Nanobody design against the helix and loop surface of YhbY

An aspartate on a helix of YhbY, a ribosome assembly RNA-binding protein from Gammaproteobacteria, presented its negative charge beside a run of small, nonpolar residues. That helix and a nearby glycine-rich loop formed most of the site for a 113-residue nanobody. Every structure and every verdict on binding here came from computation, not measurement.

Target sequence: MSLQARERRNLRRVGHHLDPVVTIGDGGVSDGVIAETNRALKDHELIKVRLPAVEREDRRALADALCAACRAELVQSIGRIVLIYRAAAEPDPNKSNVLRHQLAR

Starting nanobody: EVQLVESGGGVVQPGGSLRLSCVASRIISSISVFAWYRQTPGNQRDWLATIYSGGSTTYADSVKGRFTVSRDNAKNTVYLQMNSLRPEDTALYYCRDVVRLYWGQGTLVTVSS

Numbering runs sequentially along each chain, with no antibody scheme. In the starting model, the aspartate, Asp58, formed a salt bridge with the binder's Arg96 and a hydrogen bond with its Tyr37. The binder's CDR3 lay along the target's Asp26 to Asp31, while CDR1 and CDR2 met the helix. All replacements were in the binder, and each variant was built from the best design so far, called the parent sequence.

1. Carrying Val99→Asn, the binder was predicted to bind far worse than the parent sequence. In CDR3, Val99 had rested against the target's Val29 and shared a backbone hydrogen bond with it. The variant had no reliable docked position, perhaps because a polar amide was a poor partner for that nonpolar spot.

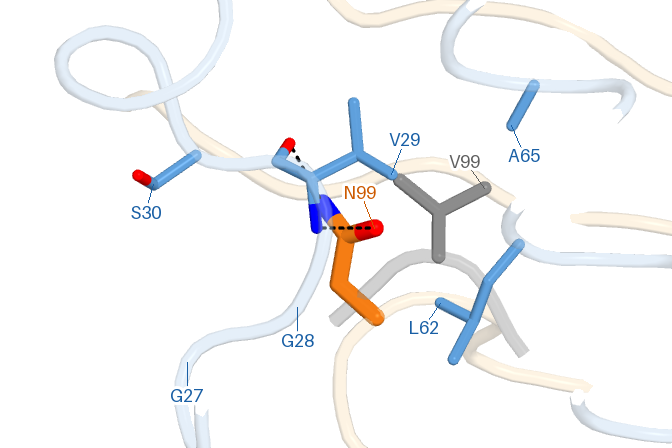
Val99→Asn near the target's Val29, Leu62 and Ala65, with the old side chain gray, the new one orange and the target's residues blue. These views use one predicted model apiece and draw its polar contacts as dashes; the text follows the consensus of the predictions, so the two can differ.

2. The Val33→Ala variant was predicted to be better able to bind the target. This CDR1 valine had only grazed the target's Ala61 and Ala65, and alanine grazed just Ala61. The binder's Val99 also gained contact with Ala65, suggesting that the smaller side chain let CDR3 settle against the helix. The variant became the parent sequence.

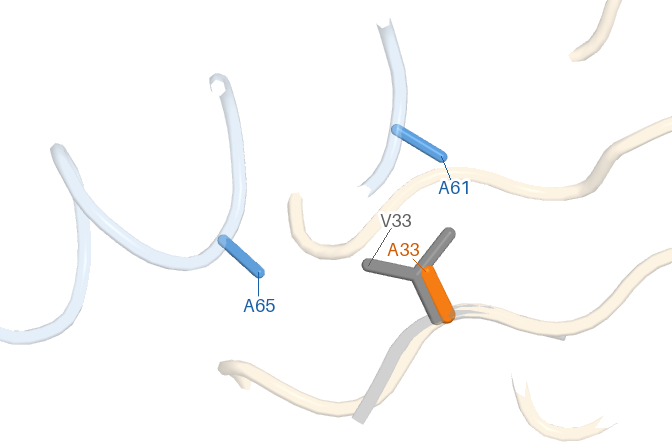
Val33→Ala beside the target's Ala61 and Ala65.

3. The Val99→Met + Arg100→Tyr variant was the weaker binder in the predictions. Methionine kept valine's contacts, but tyrosine only skimmed the target's loop, giving up arginine's salt bridge to Asp31, hydrogen bond to the Val29 backbone and contact with Ser30. The binder's Tyr52 also left the target's Asp64. The lost polar contacts may have mattered, although neither replacement was tested alone.

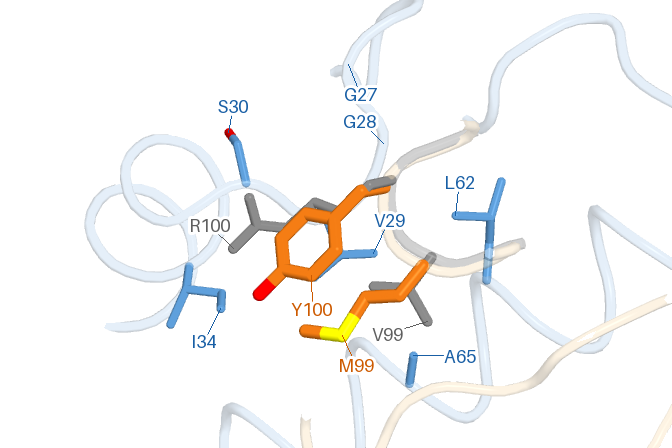
Val99→Met + Arg100→Tyr near the target's Gly27 to Ser30, Ile34, Leu62 and Ala65.

4. For Arg96→Asn, the computed change in binding was a large decrease. Arginine, at the base of CDR3, had paired with the target's Asp58. Asparagine is shorter and neutral, so it could not form that salt bridge, which probably explained why no convincing complex emerged.

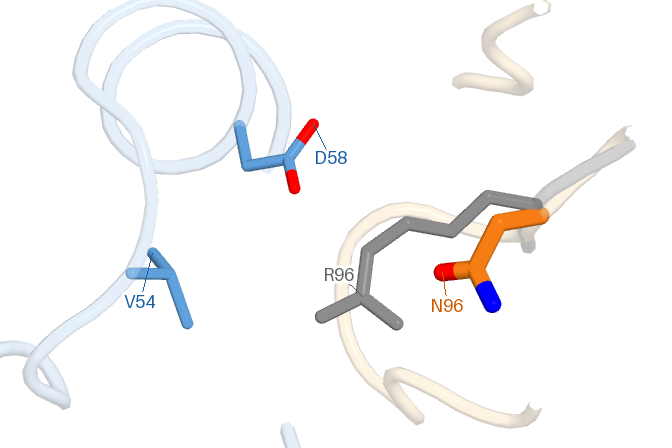
Arg96→Asn, laid onto the earlier design's pose, near the target's Val54 and Asp58.

5. Ser53→Pro + Leu101→Gly made for a far worse predicted binder. In CDR2, Ser53 had scarcely reached the target's Ala68, whereas CDR3's Leu101 had nestled against the target's Asp26, Gly28 and Leu62. The variant could not be placed with confidence. Glycine removed a nonpolar side chain and proline restricted the backbone, and either could have been responsible.

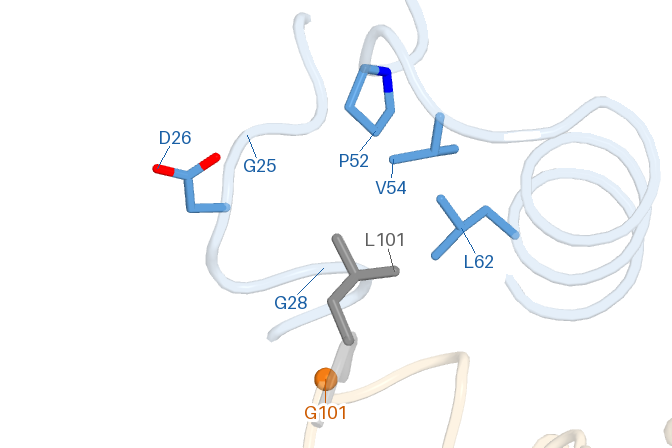
Leu101→Gly near the target's Asp26, Gly28 and Leu62.

6. With Arg96→Lys, the binder was expected to bind better than the parent sequence. Lysine kept the salt bridge to the target's Asp58, which, alongside the asparagine result, pointed to a need for positive charge here. The contacts did not explain lysine's advantage over arginine. This replacement was carried forward.

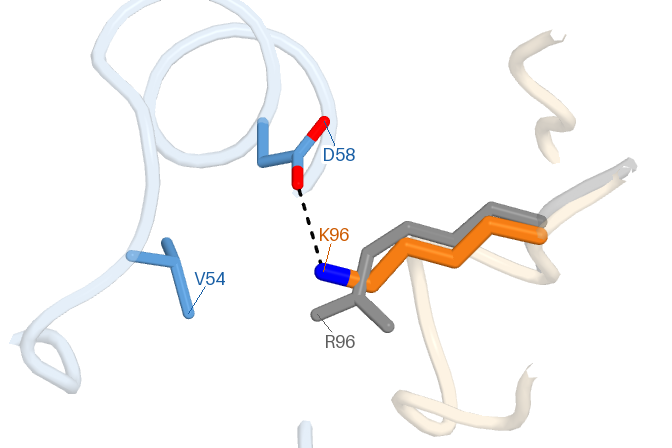
Arg96→Lys near the target's Val54 and Asp58.

7. Tyr52→Leu + Val99→Phe left the modelled binder far less able to bind. In CDR2, tyrosine had lain against the target's Arg60 and Ala61, and leucine kept only Ala61. Phenylalanine retained valine's contacts and added the target's Ile34 and Leu66, while the binder's Val98 and Leu101 also gained contacts. However, the binder's Arg100 lost its bonds to Asp31 and the Val29 backbone. The ring may have displaced CDR3, though the two replacements could not be judged separately.

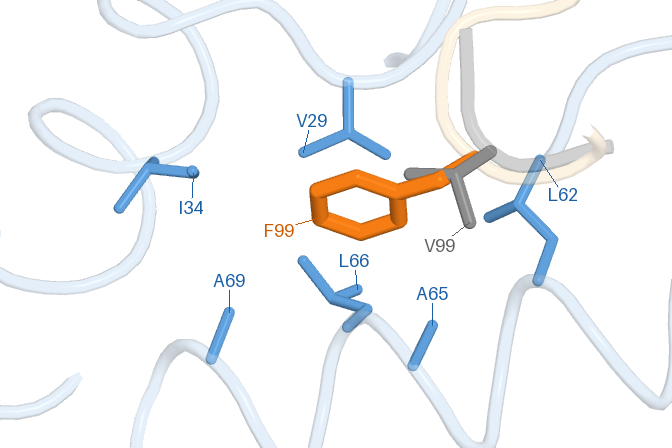
Val99→Phe among the target's Val29, Ile34, Ala65 and Leu66.

8. The Thr50→Pro + Ser53→Gly variant was predicted to be much the weaker binder. Both CDR2 residues had made only glancing contact, threonine with the target's Glu57 and Ala61 and serine with its Ala68. The absence of a dependable pose might therefore have reflected a change in CDR2's shape, since proline and glycine both alter backbone preferences.

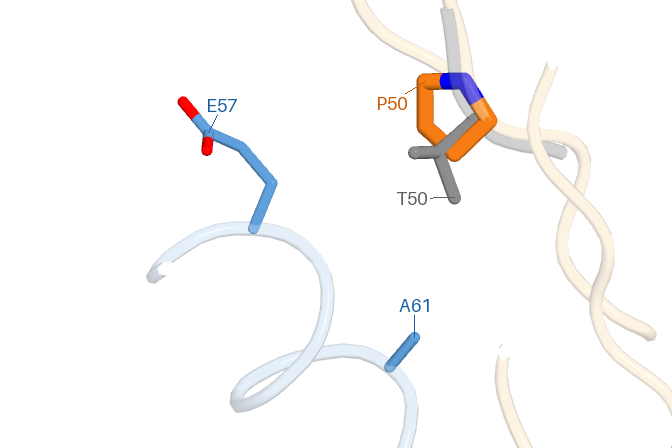
Thr50→Pro near the target's Glu57 and Ala61.

9. Predicted binding fell sharply with Ala35→Arg + Tyr52→Val. CDR1's Ala35 had just brushed the target's Asp58, and Tyr52 had covered its Arg60 and Ala61. No trustworthy complex was found. Arginine may have been too bulky despite the nearby negative charge, or valine too short to stand in for the ring.

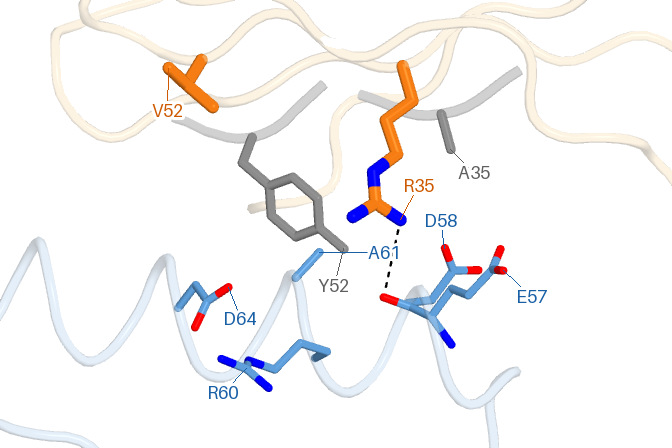
Ala35→Arg + Tyr52→Val near the target's Glu57, Asp58, Arg60, Ala61 and Asp64.

10. Ile31→Phe made for an essentially unchanged binder in the predictions. This CDR1 isoleucine had sat on the target's Ala68 and Ala69. Phenylalanine kept Ala69 and traded Ala68 for the target's Ile34 and Ala65, so the patch seemed to accept either nonpolar shape. The parent sequence kept isoleucine.

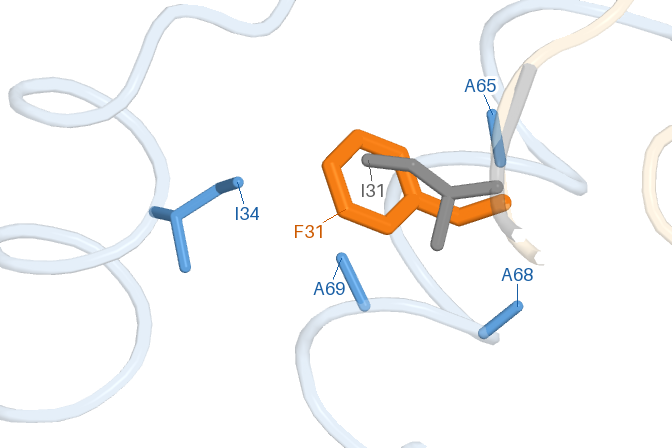
Ile31→Phe near the target's Ile34, Ala65, Ala68 and Ala69.

11. Carrying Val99→Pro, the binder was predicted to bind about as well as the parent sequence. Proline preserved the contacts with the target's Val29 and Ala65 and the backbone hydrogen bond, presumably through its carbonyl, since it has no amide hydrogen. The binder's Ile31 slipped off the target's Ala68 and Ala69. A compact, nonpolar side chain seemed sufficient at position 99, but valine stayed.

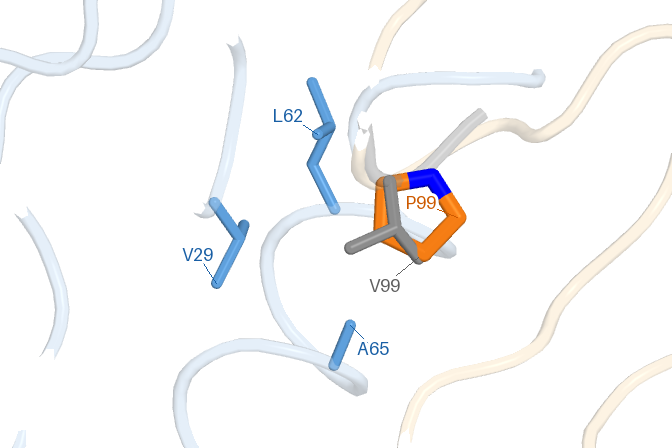
Val99→Pro near the target's Val29, Leu62 and Ala65.

12. The Thr58→Ser + Val98→Ala variant was computed to be better able to bind. In CDR2, threonine had grazed the target's Glu57 and Arg60, and serine grazed only Arg60. In CDR3, valine's packing against the target's Asp58 and Ala61 gave way to lighter contact with those two and Leu62. Meanwhile, the binder's Ile31 gained the target's Ala65, and its Ser56 formed a hydrogen bond to Arg60. Trimming may have let neighboring residues seat better, though neither replacement could be credited alone. Both entered the parent sequence.

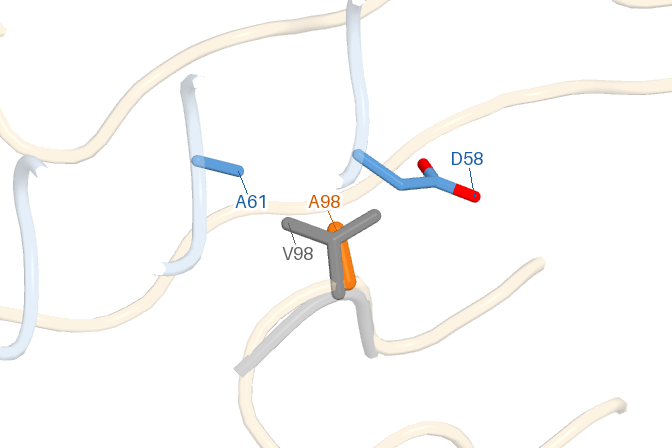
Val98→Ala beside the target's Asp58 and Ala61.

13. The Arg100→Lys variant was neither clearly stronger nor weaker in predicted binding. Arginine's salt bridge to the target's Asp31 was exchanged for a hydrogen bond from lysine to the Val29 backbone. That particular bridge thus appeared dispensable when another polar contact took its place. Arginine was retained.

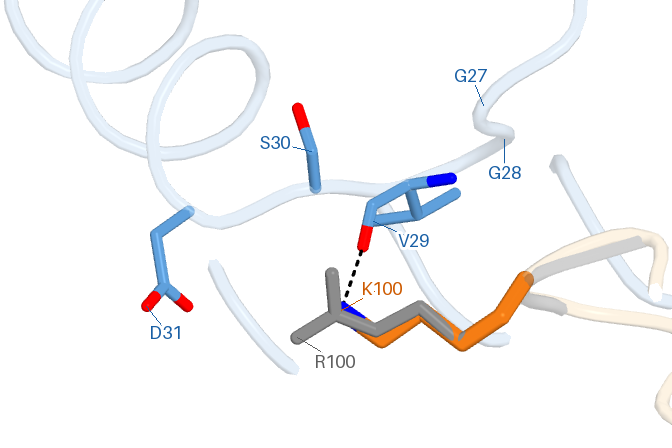
Arg100→Lys along the target's Gly27 to Asp31.

14. For Tyr52→Lys, the predicted change in binding was a steep drop. Lysine formed a salt bridge with the target's Asp64 but gave up tyrosine's packing on Arg60 and Ala61. The binder's Ser56 also lost its hydrogen bond to Arg60, and its Leu101 left the target's Leu62. An exposed charge pair apparently could not replace the ring's broad contact with the helix.

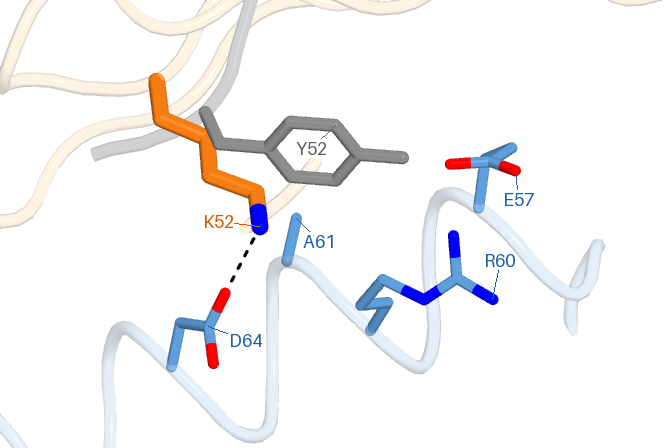
Tyr52→Lys near the target's Arg60, Ala61 and Asp64.

15. Thr50→Lys made for a far worse binder in the modelling. Threonine had only just reached the target's Glu57, and the lysine variant found no credible docking arrangement despite the complementary charge. With the earlier proline variant, this suggested that position 50 helped shape the binding face and tolerated little disruption.

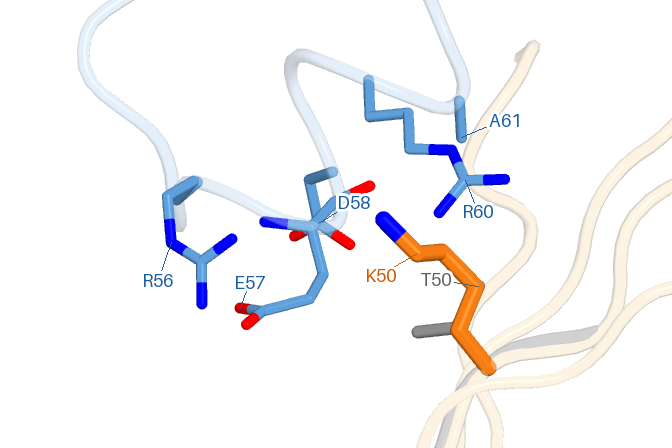
Thr50→Lys, laid onto the earlier design's pose, near the target's Glu57, Asp58 and Arg60.

16. With Tyr52→Asn + Ser58→Arg, the binder was expected to bind worse than the parent sequence. Asparagine held no lasting contact where tyrosine had covered the target's Arg60 and Ala61. The new arginine hydrogen-bonded to the target's Glu57 backbone and pressed against Arg60, which serine had only grazed, bringing two positive charges together. The binder's Ser56 lost its bond to Arg60, and its Ile31 left the target's Ala68. Both the missing ring and charge repulsion could have contributed.

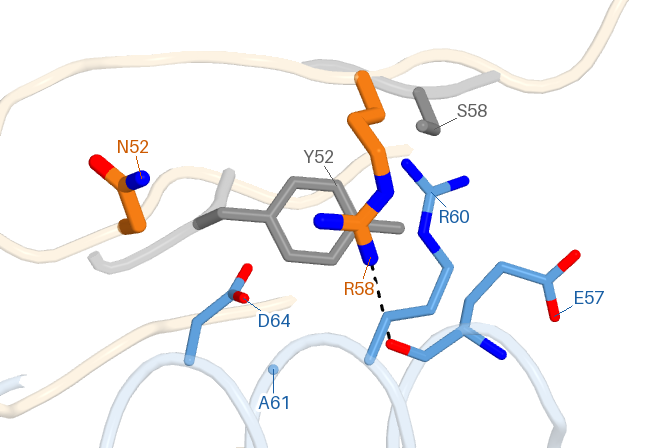
Tyr52→Asn + Ser58→Arg near the target's Glu57, Arg60, Ala61 and Asp64.

17. Val99→Phe left the binder far less able to bind, according to the prediction. Valine had fitted against the target's Val29 and Ala65 and made the backbone hydrogen bond, whereas the variant had no well-defined pose. Here phenylalanine was unfavorable by itself, probably because it was too large for a space that suited valine and proline.

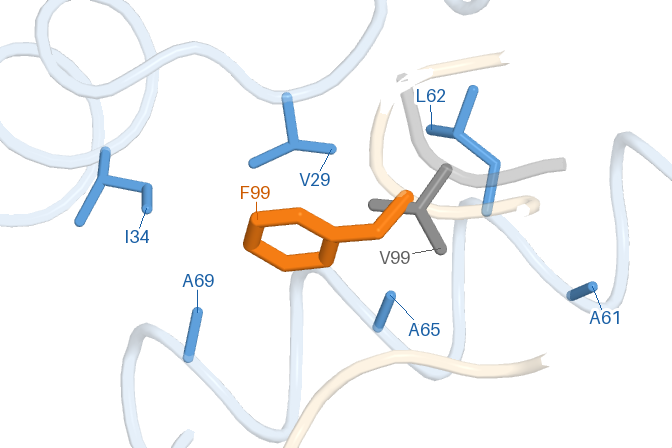
Val99→Phe near the target's Val29, Ile34, Leu62 and Ala65.

18. The Ser53→Ile + Ala98→Val variant was the weaker predicted binder. Isoleucine turned serine's faint contact with the target's Asp64 and Ala65 into packing, and valine again pressed on the target's Asp58 and Ala61. Yet the binder's Ile31 lost the target's Ala65, Ala68 and Ala69. Added bulk at either position may have propped CDR1 away from the helix.

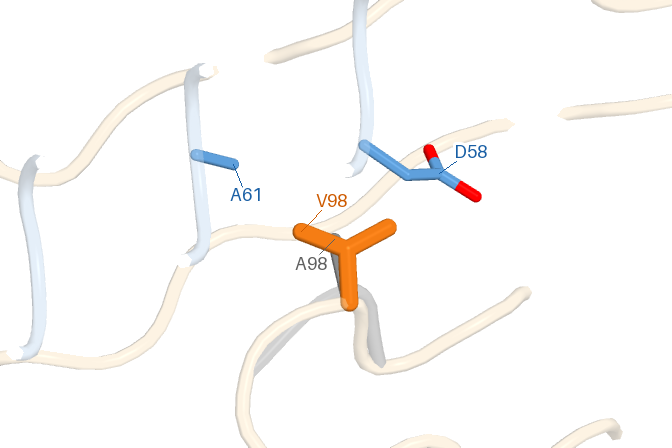
Ala98→Val beside the target's Asp58 and Ala61.

19. For Ser53→Asp, the computed change in binding was about nil. Serine had skimmed the target's Asp64 and Ala65, and aspartate made no persistent contact. The binder's Trp47, Tyr52 and Ala98 gained contacts with the target's Glu55, Glu57 backbone and Asp58, respectively, while its Ile31 lost the target's Ala69. These shifts may have balanced out, and serine was kept.

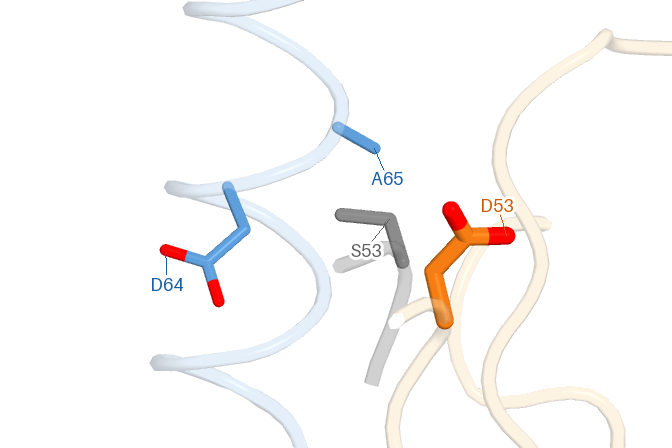
Ser53→Asp near the target's Asp64 and Ala65.

The best design overall was variant 12, carrying Val33→Ala + Thr58→Ser + Arg96→Lys + Val98→Ala. It was predicted to bind far better than the starting nanobody, with a confidently modelled interface.

Final nanobody: EVQLVESGGGVVQPGGSLRLSCVASRIISSISAFAWYRQTPGNQRDWLATIYSGGSTSYADSVKGRFTVSRDNAKNTVYLQMNSLRPEDTALYYCKDAVRLYWGQGTLVTVSS

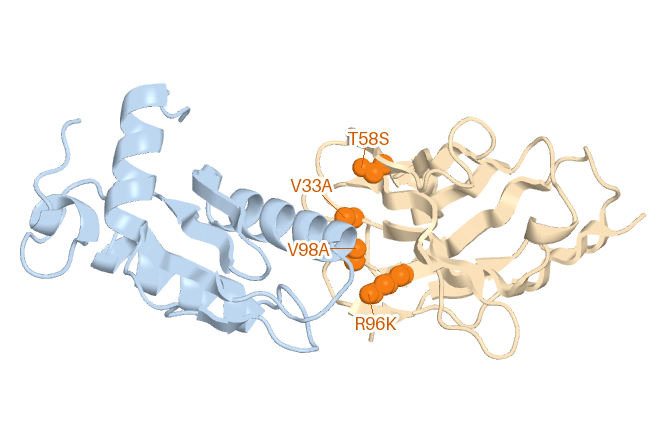
The final complex, with the target pale blue, the binder pale orange and the side chains that differ from the start shown as orange spheres.

Against this target, the predictions favored a positive charge at binder position 96, preferably lysine, facing the target's Asp58. They favored a compact, nonpolar residue at 99, with its backbone bonded to the target's Val29, and arginine or lysine at 100 beside the same loop. Along the helix, they favored tyrosine at 52 over the target's Arg60 and Ala61, and isoleucine or phenylalanine at 31 near its Ala65 and Ala69. The binder's Tyr37, Trp47, Ser56 and Leu101 completed the interface, though none was varied alone.

Around those contacts, the predictions favored small side chains: alanine at 33, and serine at 58 together with alanine at 98. They disfavored asparagine at 96, asparagine or phenylalanine at 99, and lysine at 50 or 52, even with acidic target residues nearby. Every variant that removed Tyr52 or put proline into CDR2 also fared worse, although most carried a second replacement.